# Side-chain edits in a minibinder against isopentenyl-diphosphate Delta-isomerase

The target is a bacterial isopentenyl-diphosphate Delta-isomerase: MRRGPGNRPRASVGSLLVSEESVVLIDEEDRELGVGEKLAVHVSGQLHRAFSVFAFNPAGELLLQRRALGKYHSPGLWTNSACGHPRPGETTEAAAARRFREELGIDAGALREVGILRYRAELADLVENELDHLLVCEVSVDPDPDPDEVVEWRFVPVAELDAWIARARETEFTAWFPPAWEIVSPALPSSRA

The starting design is an 80-residue minibinder: GESALALLIRAAKAHFDDDDGRVPFSPEEIERIQAAAREQVKAMSPSDARRLDEFVARVAREGSVPTRDLARFLGDFMIR

In silico complex, binder last:
């Protein structure tokens, strides 16, 4: 079909497609289907790509962050080191490195994907519907977080973390963190590796 | 009571497919958003509190905002 001049607006999912906050729309096999504006995608519940980073210090302790109290979703809850959405054309590793730096003020070590969490959750006015790529890395320095993103951070030994999740999963952690951790923790090398 | 962010998300949802690209707010909606923002900023960092207060002031002053401006503002406070 031929298009006429005059820049007539088109009806589409998300009239906000020119937003700088775009996410990658995908199918269940992580094939790219298009792009969407971040808020609109979370309102409609379309499946999109996400990532979560799990950073460890040399002692093997996991860097957790406590989400800023101004966040709409899960304010003040504990979660993995960093998370976010790849932008169109951005690899998951590049997006993870970018967000890690933005949230935590330090550089991630080499990032390695260890699994994917298929994650769907409804929160009031939003839906998270994601393939959440789970990446691990190492860090050798303490974070210097952005206080608009992170209100608190902690390096936690794995055994203490498992006990903490067992007693406080529903009250102190984001909904995605415990199921993501169930995928990540078996994929870690042993302390004697 | 709903938070100011929740009220703004609801307003955005009503206009996502609006071709003229603006989200209008009634005087009653503005009043609710202002009251909710006064409570919500108490739990925010100073920077986030300023950003919310400034955006709400813009909504109150102009009575409407471009849909993309509202979506961008809200995106900074979402889960990821």
């Amino acid at each position: 079909m031929r298009r006429g001049p005059g820049n007539r607006p088109r009806a589409s999912v998300g009239s906000l497609l020119v937003s700088e906050e775009s996410v990658v729309l995908i199918d269940e096999e992580d094939r790219e289907l298009g792009v969407g504006e971040k808020l609109a995608v979370h309102v409609s519940g379309q499946l999109h790509r996400a990532f979560s980073v799990f950073a460890f210090n040399p002692a093997g302790e996991l860097l957790l962050q406590r989400r800023a109290l101004g966040k709409y979703h899960s304010p003040g809850l504990w979660t993995n080191s960093a998370c976010g959405h790849p932008r169109p054309g951005e690899t998951t590793e590049a997006a993870a490195a970018r967000r890690f730096r933005e949230e935590l003020g330090i550089d991630a070590g080499a990032l390695r994907e260890v699994g994917i969490l298929r994650y769907r959750a409804e929160l009031a006015d939003l839906v998270e519907n994601e393939l959440d790529h789970l990446l691990v890395c190492e860090v050798s320095v303490d974070p210097d977080p952005d206080p608009d993103e992170v209100v608190e951070w902690r390096f936690v030994p794995v055994a203490e973390l498992d006990a903490w999740i067992a007693r406080a999963r529903e009250t102190e952690f984001t909904a995605w963190f415990p199921p993501a951790w169930e995928i990540v923790s078996p994929a870690l090398p042993s302390s004697r590796a | 009571g709903e938070s100011a962010l929740a009220l703004l998300i609801r307003a955005a949802k009503a206009h996502f497919d609006d071709d003229d690209g603006r989200v209008p707010f009634s005087p009653e909606e503005i009043e609710r958003i202002q009251a909710a923002a006064r409570e919500q900023v108490k739990a925010m960092s100073p920077s986030d509190a300023r950003r919310l207060d400034e955006f709400v002031a813009r909504v109150a002053r102009e009575g409407s905002v471009p849909t993309r401006d509202l979506a961008r503002f809200l995106g900074d406070f979402m889960i990821r």

The site has a nonpolar patch formed by target Leu39, Ala40 and Val43 on a helix and Leu126 on a strand, met by the binder's first and fourth helices and a loop. Target loops contribute Tyr72 and the acidic Asp125 and Asp148. The binder's C-terminal tail reaches target Trp176 and an acidic cluster of Glu128, Glu130 and Asp132.

All structures and binding effects here come from computation rather than experiment. Each variant is compared with its parent, the best design up to that point.

## F16L

F16L gives a large predicted gain and is carried forward. From the loop after the first helix, Leu16 rests against target Leu39, Ala40 and Val43, just as phenylalanine did. Elsewhere, binder Arg10 gains a salt bridge to target Asp125, and binder Ala43 meets target Leu69. The smaller side chain may cover the patch while letting the rest of the binder settle more comfortably.

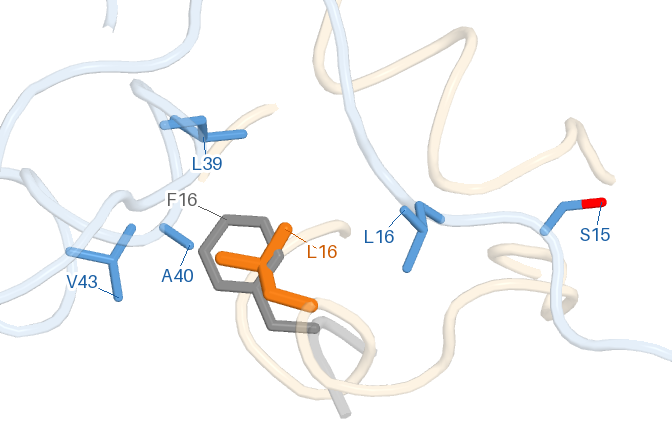
F16L is shown with the old side chain in gray, the new one in orange, and target residues including Leu39, Ala40 and Val43 in blue. Dashes in these pictures mark polar contacts in a single prediction; the text follows the consensus of the predictions, so the two can differ.

## A43L

With A43L, predicted binding is essentially unchanged, so the parent stays. Alanine at this second-helix position already touches target Leu69, and the longer leucine finds no additional partner.

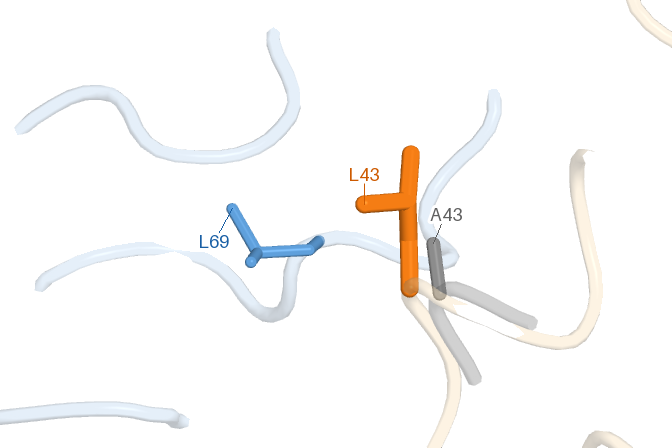
A43L is shown beside target Leu69.

## A6D and I79V

Together, A6D and I79V are neutral in the prediction, and neither is kept. In the first helix, Ala6 only grazes target Tyr72, whereas Asp6 lies against it and forms a hydrogen bond. In the tail, Ile79 contacts target Arg67 and His73, but the shorter valine only brushes Arg67 and Lys71 as the binder shifts. The effects could cancel, or both could be small.

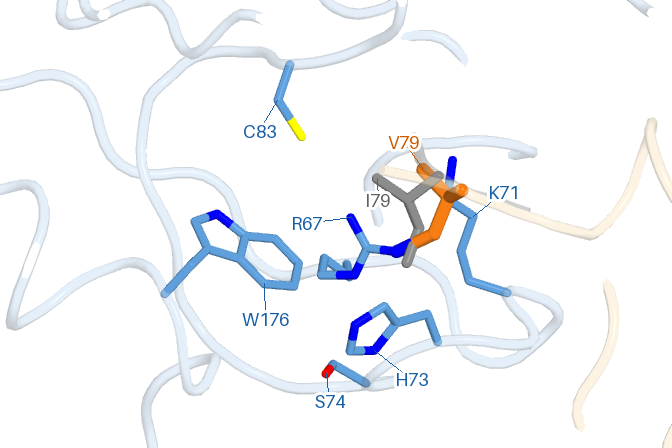
I79V is shown among target Arg67, Lys71, His73 and Trp176.

## F77M

F77M brings a predicted gain and becomes the parent. Phe77, in the fourth helix, shares a backbone hydrogen bond with target Tyr72, which Met77 scarcely contacts. The binder repositions, bringing its Met78 onto target Tyr72, its Ile79 onto Lys38 and its Arg10 against Asp125, while its Ile9 leaves Tyr72. The benefit plausibly comes from this new seating, since methionine itself contributes little contact.

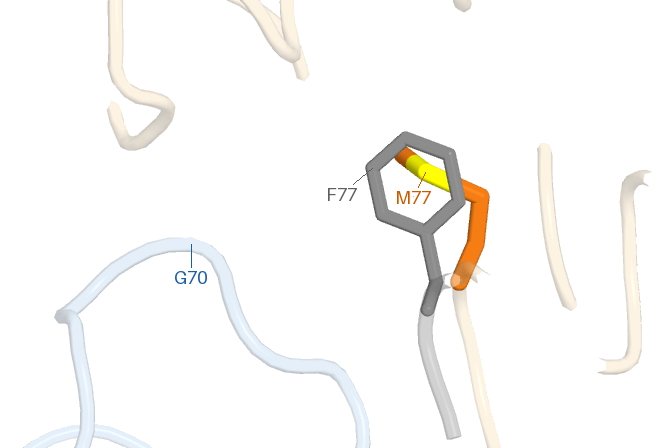
F77M is shown near target Gly70.

## L5K and R80K

Combining L5K with R80K produces a large predicted loss, and the parent stands. In the first helix, Lys5 replaces a glancing contact with target Tyr72 by a hydrogen bond to the Gly70 backbone. At the binder's C-terminus, Arg80 forms salt bridges with target Glu128, Glu130 and Asp132, of which lysine retains only Glu130. An amine cannot span carboxylates as broadly as a guanidinium can, making R80K the likelier cause, though the pair does not isolate it.

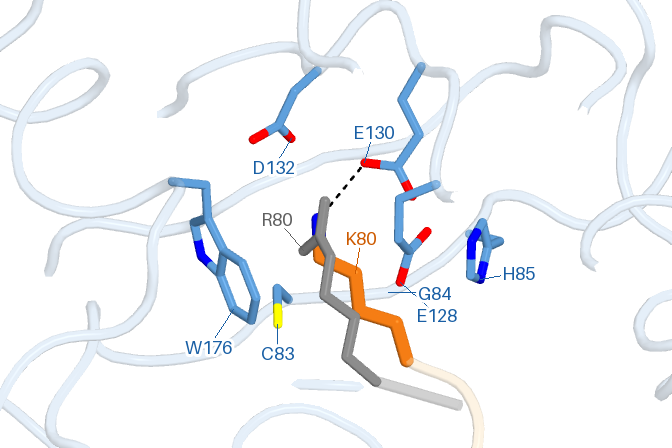
R80K is shown with target Glu128, Glu130, Asp132 and Trp176.

## A71R

A71R leaves predicted binding about where it was and is not retained. This fourth-helix position keeps its contact with target Leu39, and arginine adds salt bridges to Glu20 and Glu37. The binder also moves, its Leu16 leaving target Ala40 and its Arg80 leaving Cys83. Those changes, or the cost of stripping water from the charges, may offset the new pairs.

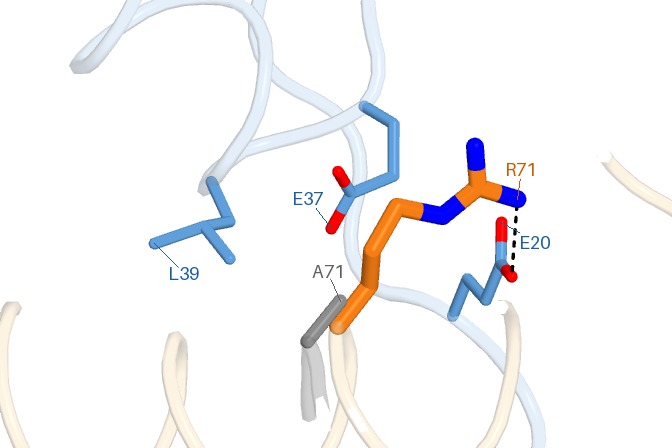
A71R is shown with target Glu20, Glu37 and Leu39.

## A71F and M78Y

The variant carrying A71F and M78Y shows a large predicted loss and is set aside. Locally, both fourth-helix edits add contacts. Phe71 extends from target Leu39 to Glu37 and Ala40, while Tyr78 keeps methionine's partners, target Tyr72 and Leu126, and hydrogen-bonds to Tyr72. However, binder Arg10 and Arg80 lose their salt bridges to target Asp125 and Glu128, respectively. One or both rigid rings may push the binder out of position.

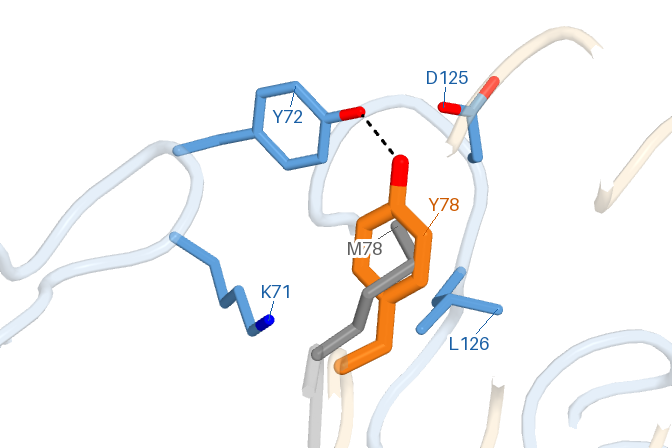
M78Y is shown beside target Lys71, Tyr72, Asp125 and Leu126.

## R80M

R80M causes a large predicted loss, so arginine stays. Methionine lies against target His73 and Glu128 but cannot form salt bridges with the acidic cluster, and the contacts with Cys83 and Trp176 disappear too. This single edit suggests that a long side chain is insufficient here without the positive charge.

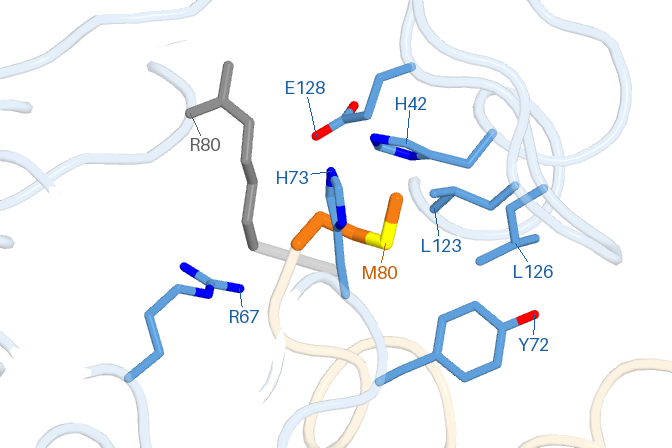
R80M is shown among target Arg67, His73, Leu126 and Glu128.

## A43V

For A43V the prediction is level with the parent, which is retained. Valine, like alanine, only skims target Leu69 and Gly70. The binder shifts and its Arg80 loses salt bridges to target Glu128 and Glu130 without evident cost, a caution against reading too much into individual modelled contacts.

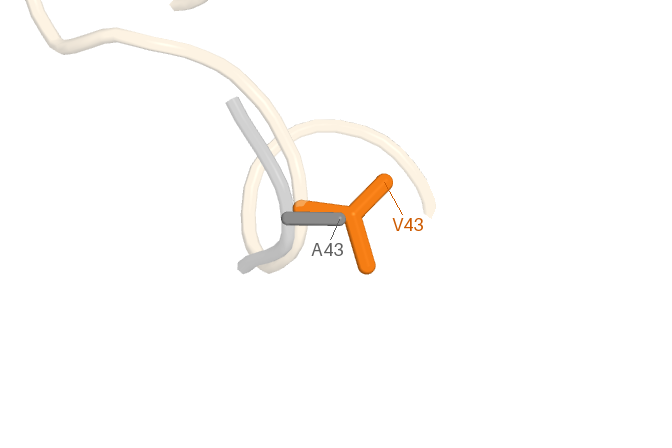
A43V is shown with no target residue close enough to draw.

## M78R

M78R leads to a large predicted loss and is dropped. Met78 sits against target Tyr72 and Leu126, whereas the arginine variant cannot be placed reliably on the target. Putting a charge against these largely nonpolar side chains is probably costly, although there are no dependable new contacts to inspect.

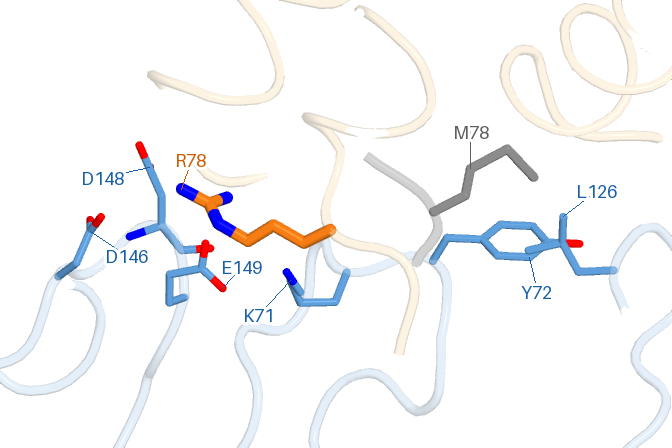
M78R is overlaid on the parent's pose, near target Lys71, Tyr72 and Leu126.

## R51Q

R51Q makes no appreciable difference to predicted binding, and the parent stays. Neither arginine nor glutamine at this third-helix position holds a consistent target contact, which fits the neutral result even though the binder moves.

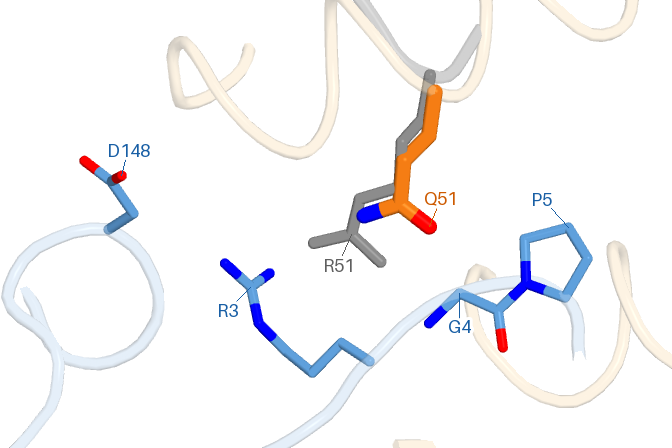
R51Q is shown with target Arg3, Gly4, Pro5 and Asp148.

## I79L

I79L comes out as a predicted loss and is not kept. Leucine preserves the tail's contacts with target Lys38, Leu39 and His42 and adds Leu126. Next door, binder Arg80 loses target Cys83 and its salt bridges to Glu128 and Glu130. Altered branching may redirect the tail, but A43V loses those same contacts without penalty, so they do not fully explain the result.

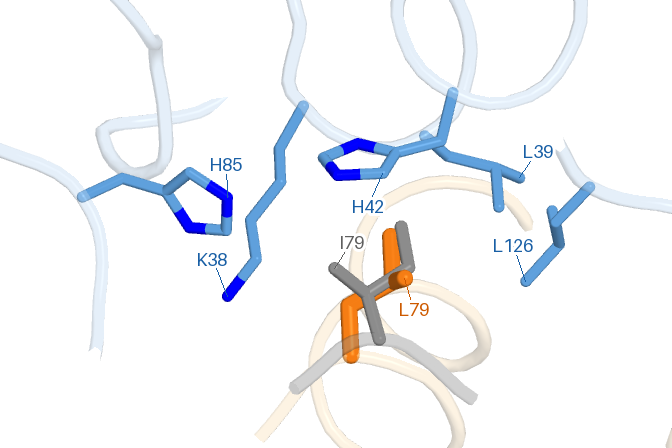
I79L is shown with target Lys38, Leu39, His42 and Leu126.

## L16F

L16F, restoring the starting residue, gives a large predicted loss, so leucine remains. Both side chains touch target Leu39, Ala40 and Val43, but with phenylalanine, target Asp125 loses its salt bridge to binder Arg10 and its backbone hydrogen bond to binder Lys13. This mirrors F16L and again suggests that the ring disturbs the seating of the first helix.

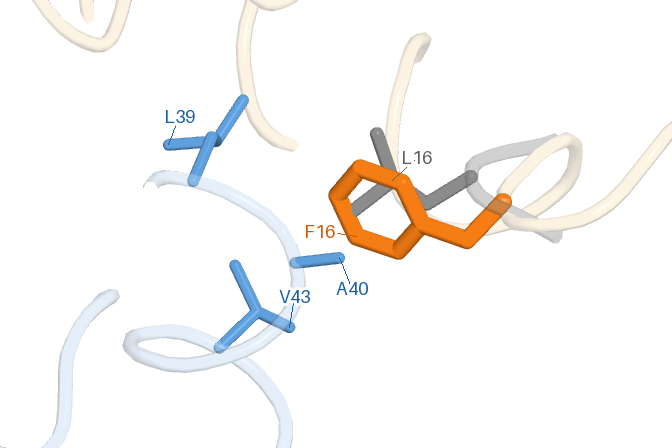
L16F is shown against target Leu39, Ala40 and Val43.

## I9L and S45T

Pairing I9L with S45T yields a predicted gain, and both edits enter the parent. In the first helix, Leu9 keeps target Leu39 and Leu126 but gives up Val43 and Asp125. In the loop before the third helix, Thr45 trades serine's hydrogen bond to target Asp148 for packing against Gly70 and Asp148. Binder Asp48 and Arg72 gain salt bridges to target Lys71 and Glu21, respectively, while binder Arg10 loses its bridge to Asp125. Either edit, or both, could drive the gain.

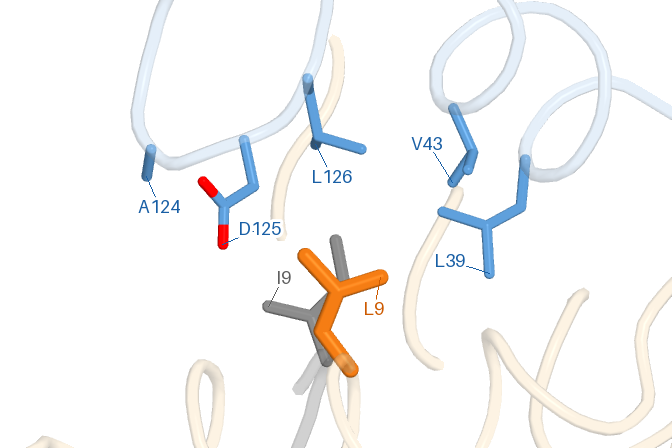
I9L is shown among target Leu39, Val43, Asp125 and Leu126.

## T45D and I79W

T45D with I79W results in a large predicted loss, and neither is retained. Asp45 gives up threonine's packing and puts a negative charge near target Asp148, while binder Asp48 loses its bridge to target Lys71. Trp79 keeps isoleucine's partners and adds target Leu126 and a backbone hydrogen bond with Arg99 as the binder shifts. Charge repulsion and extra bulk in the tail are both plausible causes.

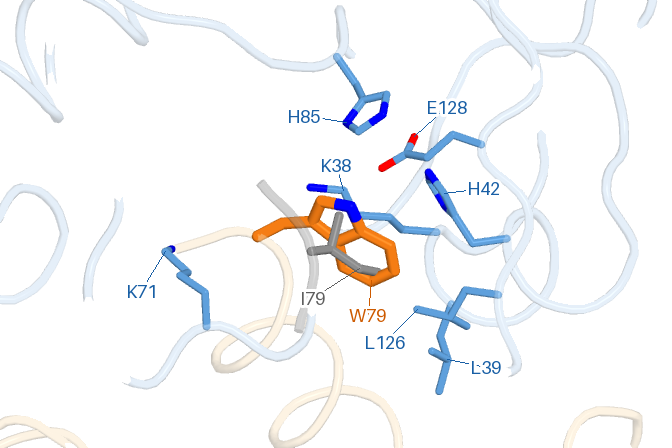
I79W is shown near target Lys38, Leu39, His42 and Leu126, with the parent overlaid on the new pose.

## G75Y and R80Y

For G75Y plus R80Y, the outcome is a large predicted loss, leaving the parent in place. In the fourth helix, Gly75 hardly reaches the target, whereas Tyr75 contacts target Lys38 and His42 and hydrogen-bonds to His85. Tyr80 turns to target Arg99, abandoning Trp176 and the acidic cluster. Given R80M, removing arginine could be explanation enough, so the effect of G75Y remains unknown.

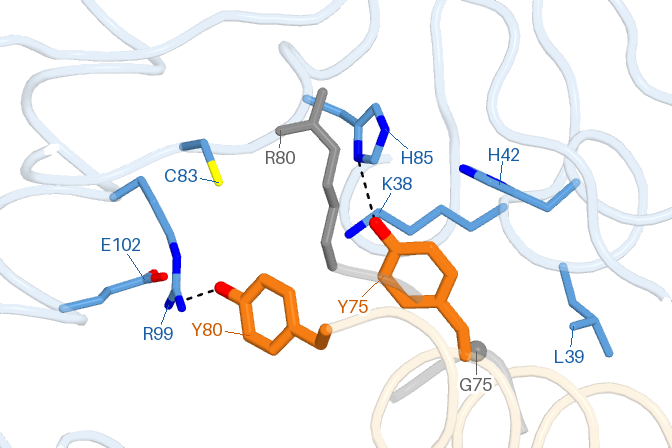
R80Y and G75Y are shown with target Lys38, His42, His85 and Arg99.

## A43Y

A43Y registers a predicted loss, and alanine stays. Where alanine skims the target loop, Tyr43 forms a main-chain hydrogen bond with Gly70. Binder Thr45 loses its packing on that glycine, binder Ser47 leaves target Asp148, and binder Asp48 parts from target Lys71. Since leucine and valine are tolerated in earlier parents, the larger ring may be what unsettles these neighbours.

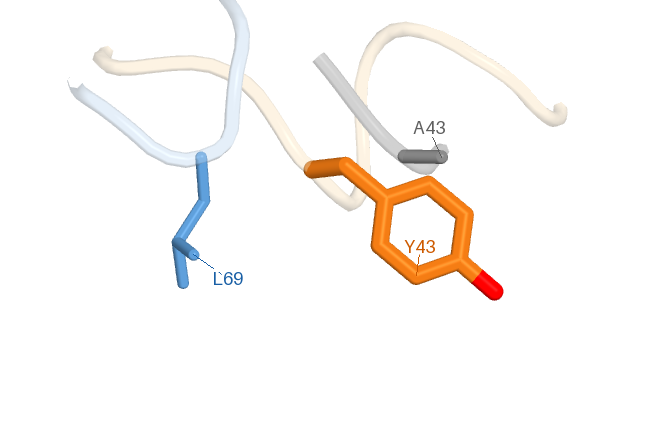
A43Y is shown beside target Leu69.

## L9P and D20S

L9P and D20S together incur a large predicted loss and are discarded. No reliable placement emerges for this variant. In the parent, Leu9 contacts target Leu39 and Leu126, while binder Asp20 lies in a loop with no lasting target contact. Proline is the likelier cause, because it removes leucine's reach and tends to break helices, but the edits are not tested separately.

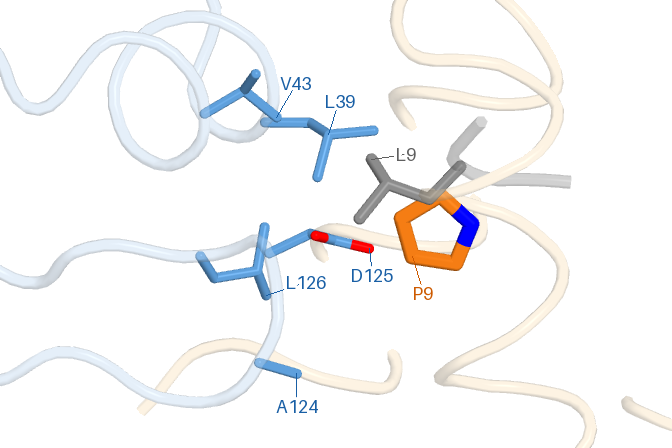
L9P is shown with target Leu39, Val43, Asp125 and Leu126.

## The design with I9L, F16L, S45T and F77M

The best design overall, a large predicted gain over the start with a confidently modelled interface, is: GESALALLLRAAKAHLDDDDGRVPFSPEEIERIQAAAREQVKAMTPSDARRLDEFVARVAREGSVPTRDLARFLGDMMIR

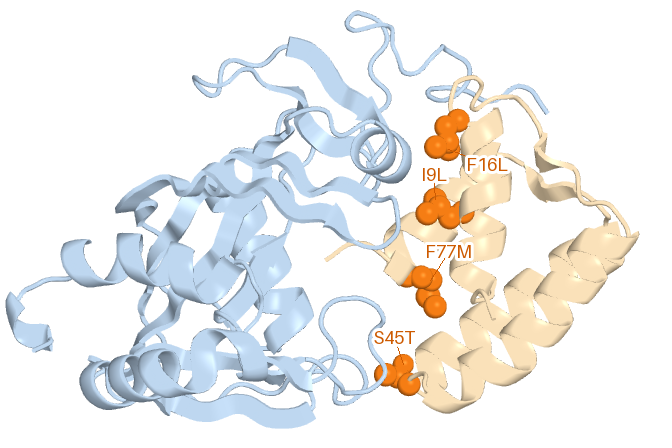
The final complex is shown with the target in pale blue, the binder in pale orange, and the side chains changed by I9L, F16L, S45T and F77M as orange spheres.

## What this target wants from a binder

The predictions favor medium-sized nonpolar side chains against the target's hydrophobic surfaces. The clearest case is leucine over phenylalanine at binder position 16, beside target Ala40 and Val43, a preference seen in both directions. Binder Met78 suits target Tyr72 and Leu126, and binder Ile79 suits Lys38, Leu39 and His42. Methionine is preferred to phenylalanine at binder position 77, apparently for indirect reasons, while Leu9 and Thr45 are supported only as a pair.

At the target's acidic cluster, the predictions favor binder Arg80, with its broad, positively charged tip. Every variant replacing it shows a large predicted loss, although only R80M tests it alone.

They disfavor arginine at binder position 78, leucine at 79 and tyrosine at 43. Paired edits also caution, less directly, against proline in the first helix, an acid facing target Asp148, and large rings at binder positions 71, 78 or 79. Extra contacts alone do not ensure a predicted gain: the favored side chains appear to fit their own patch while leaving the rest of the interface well seated.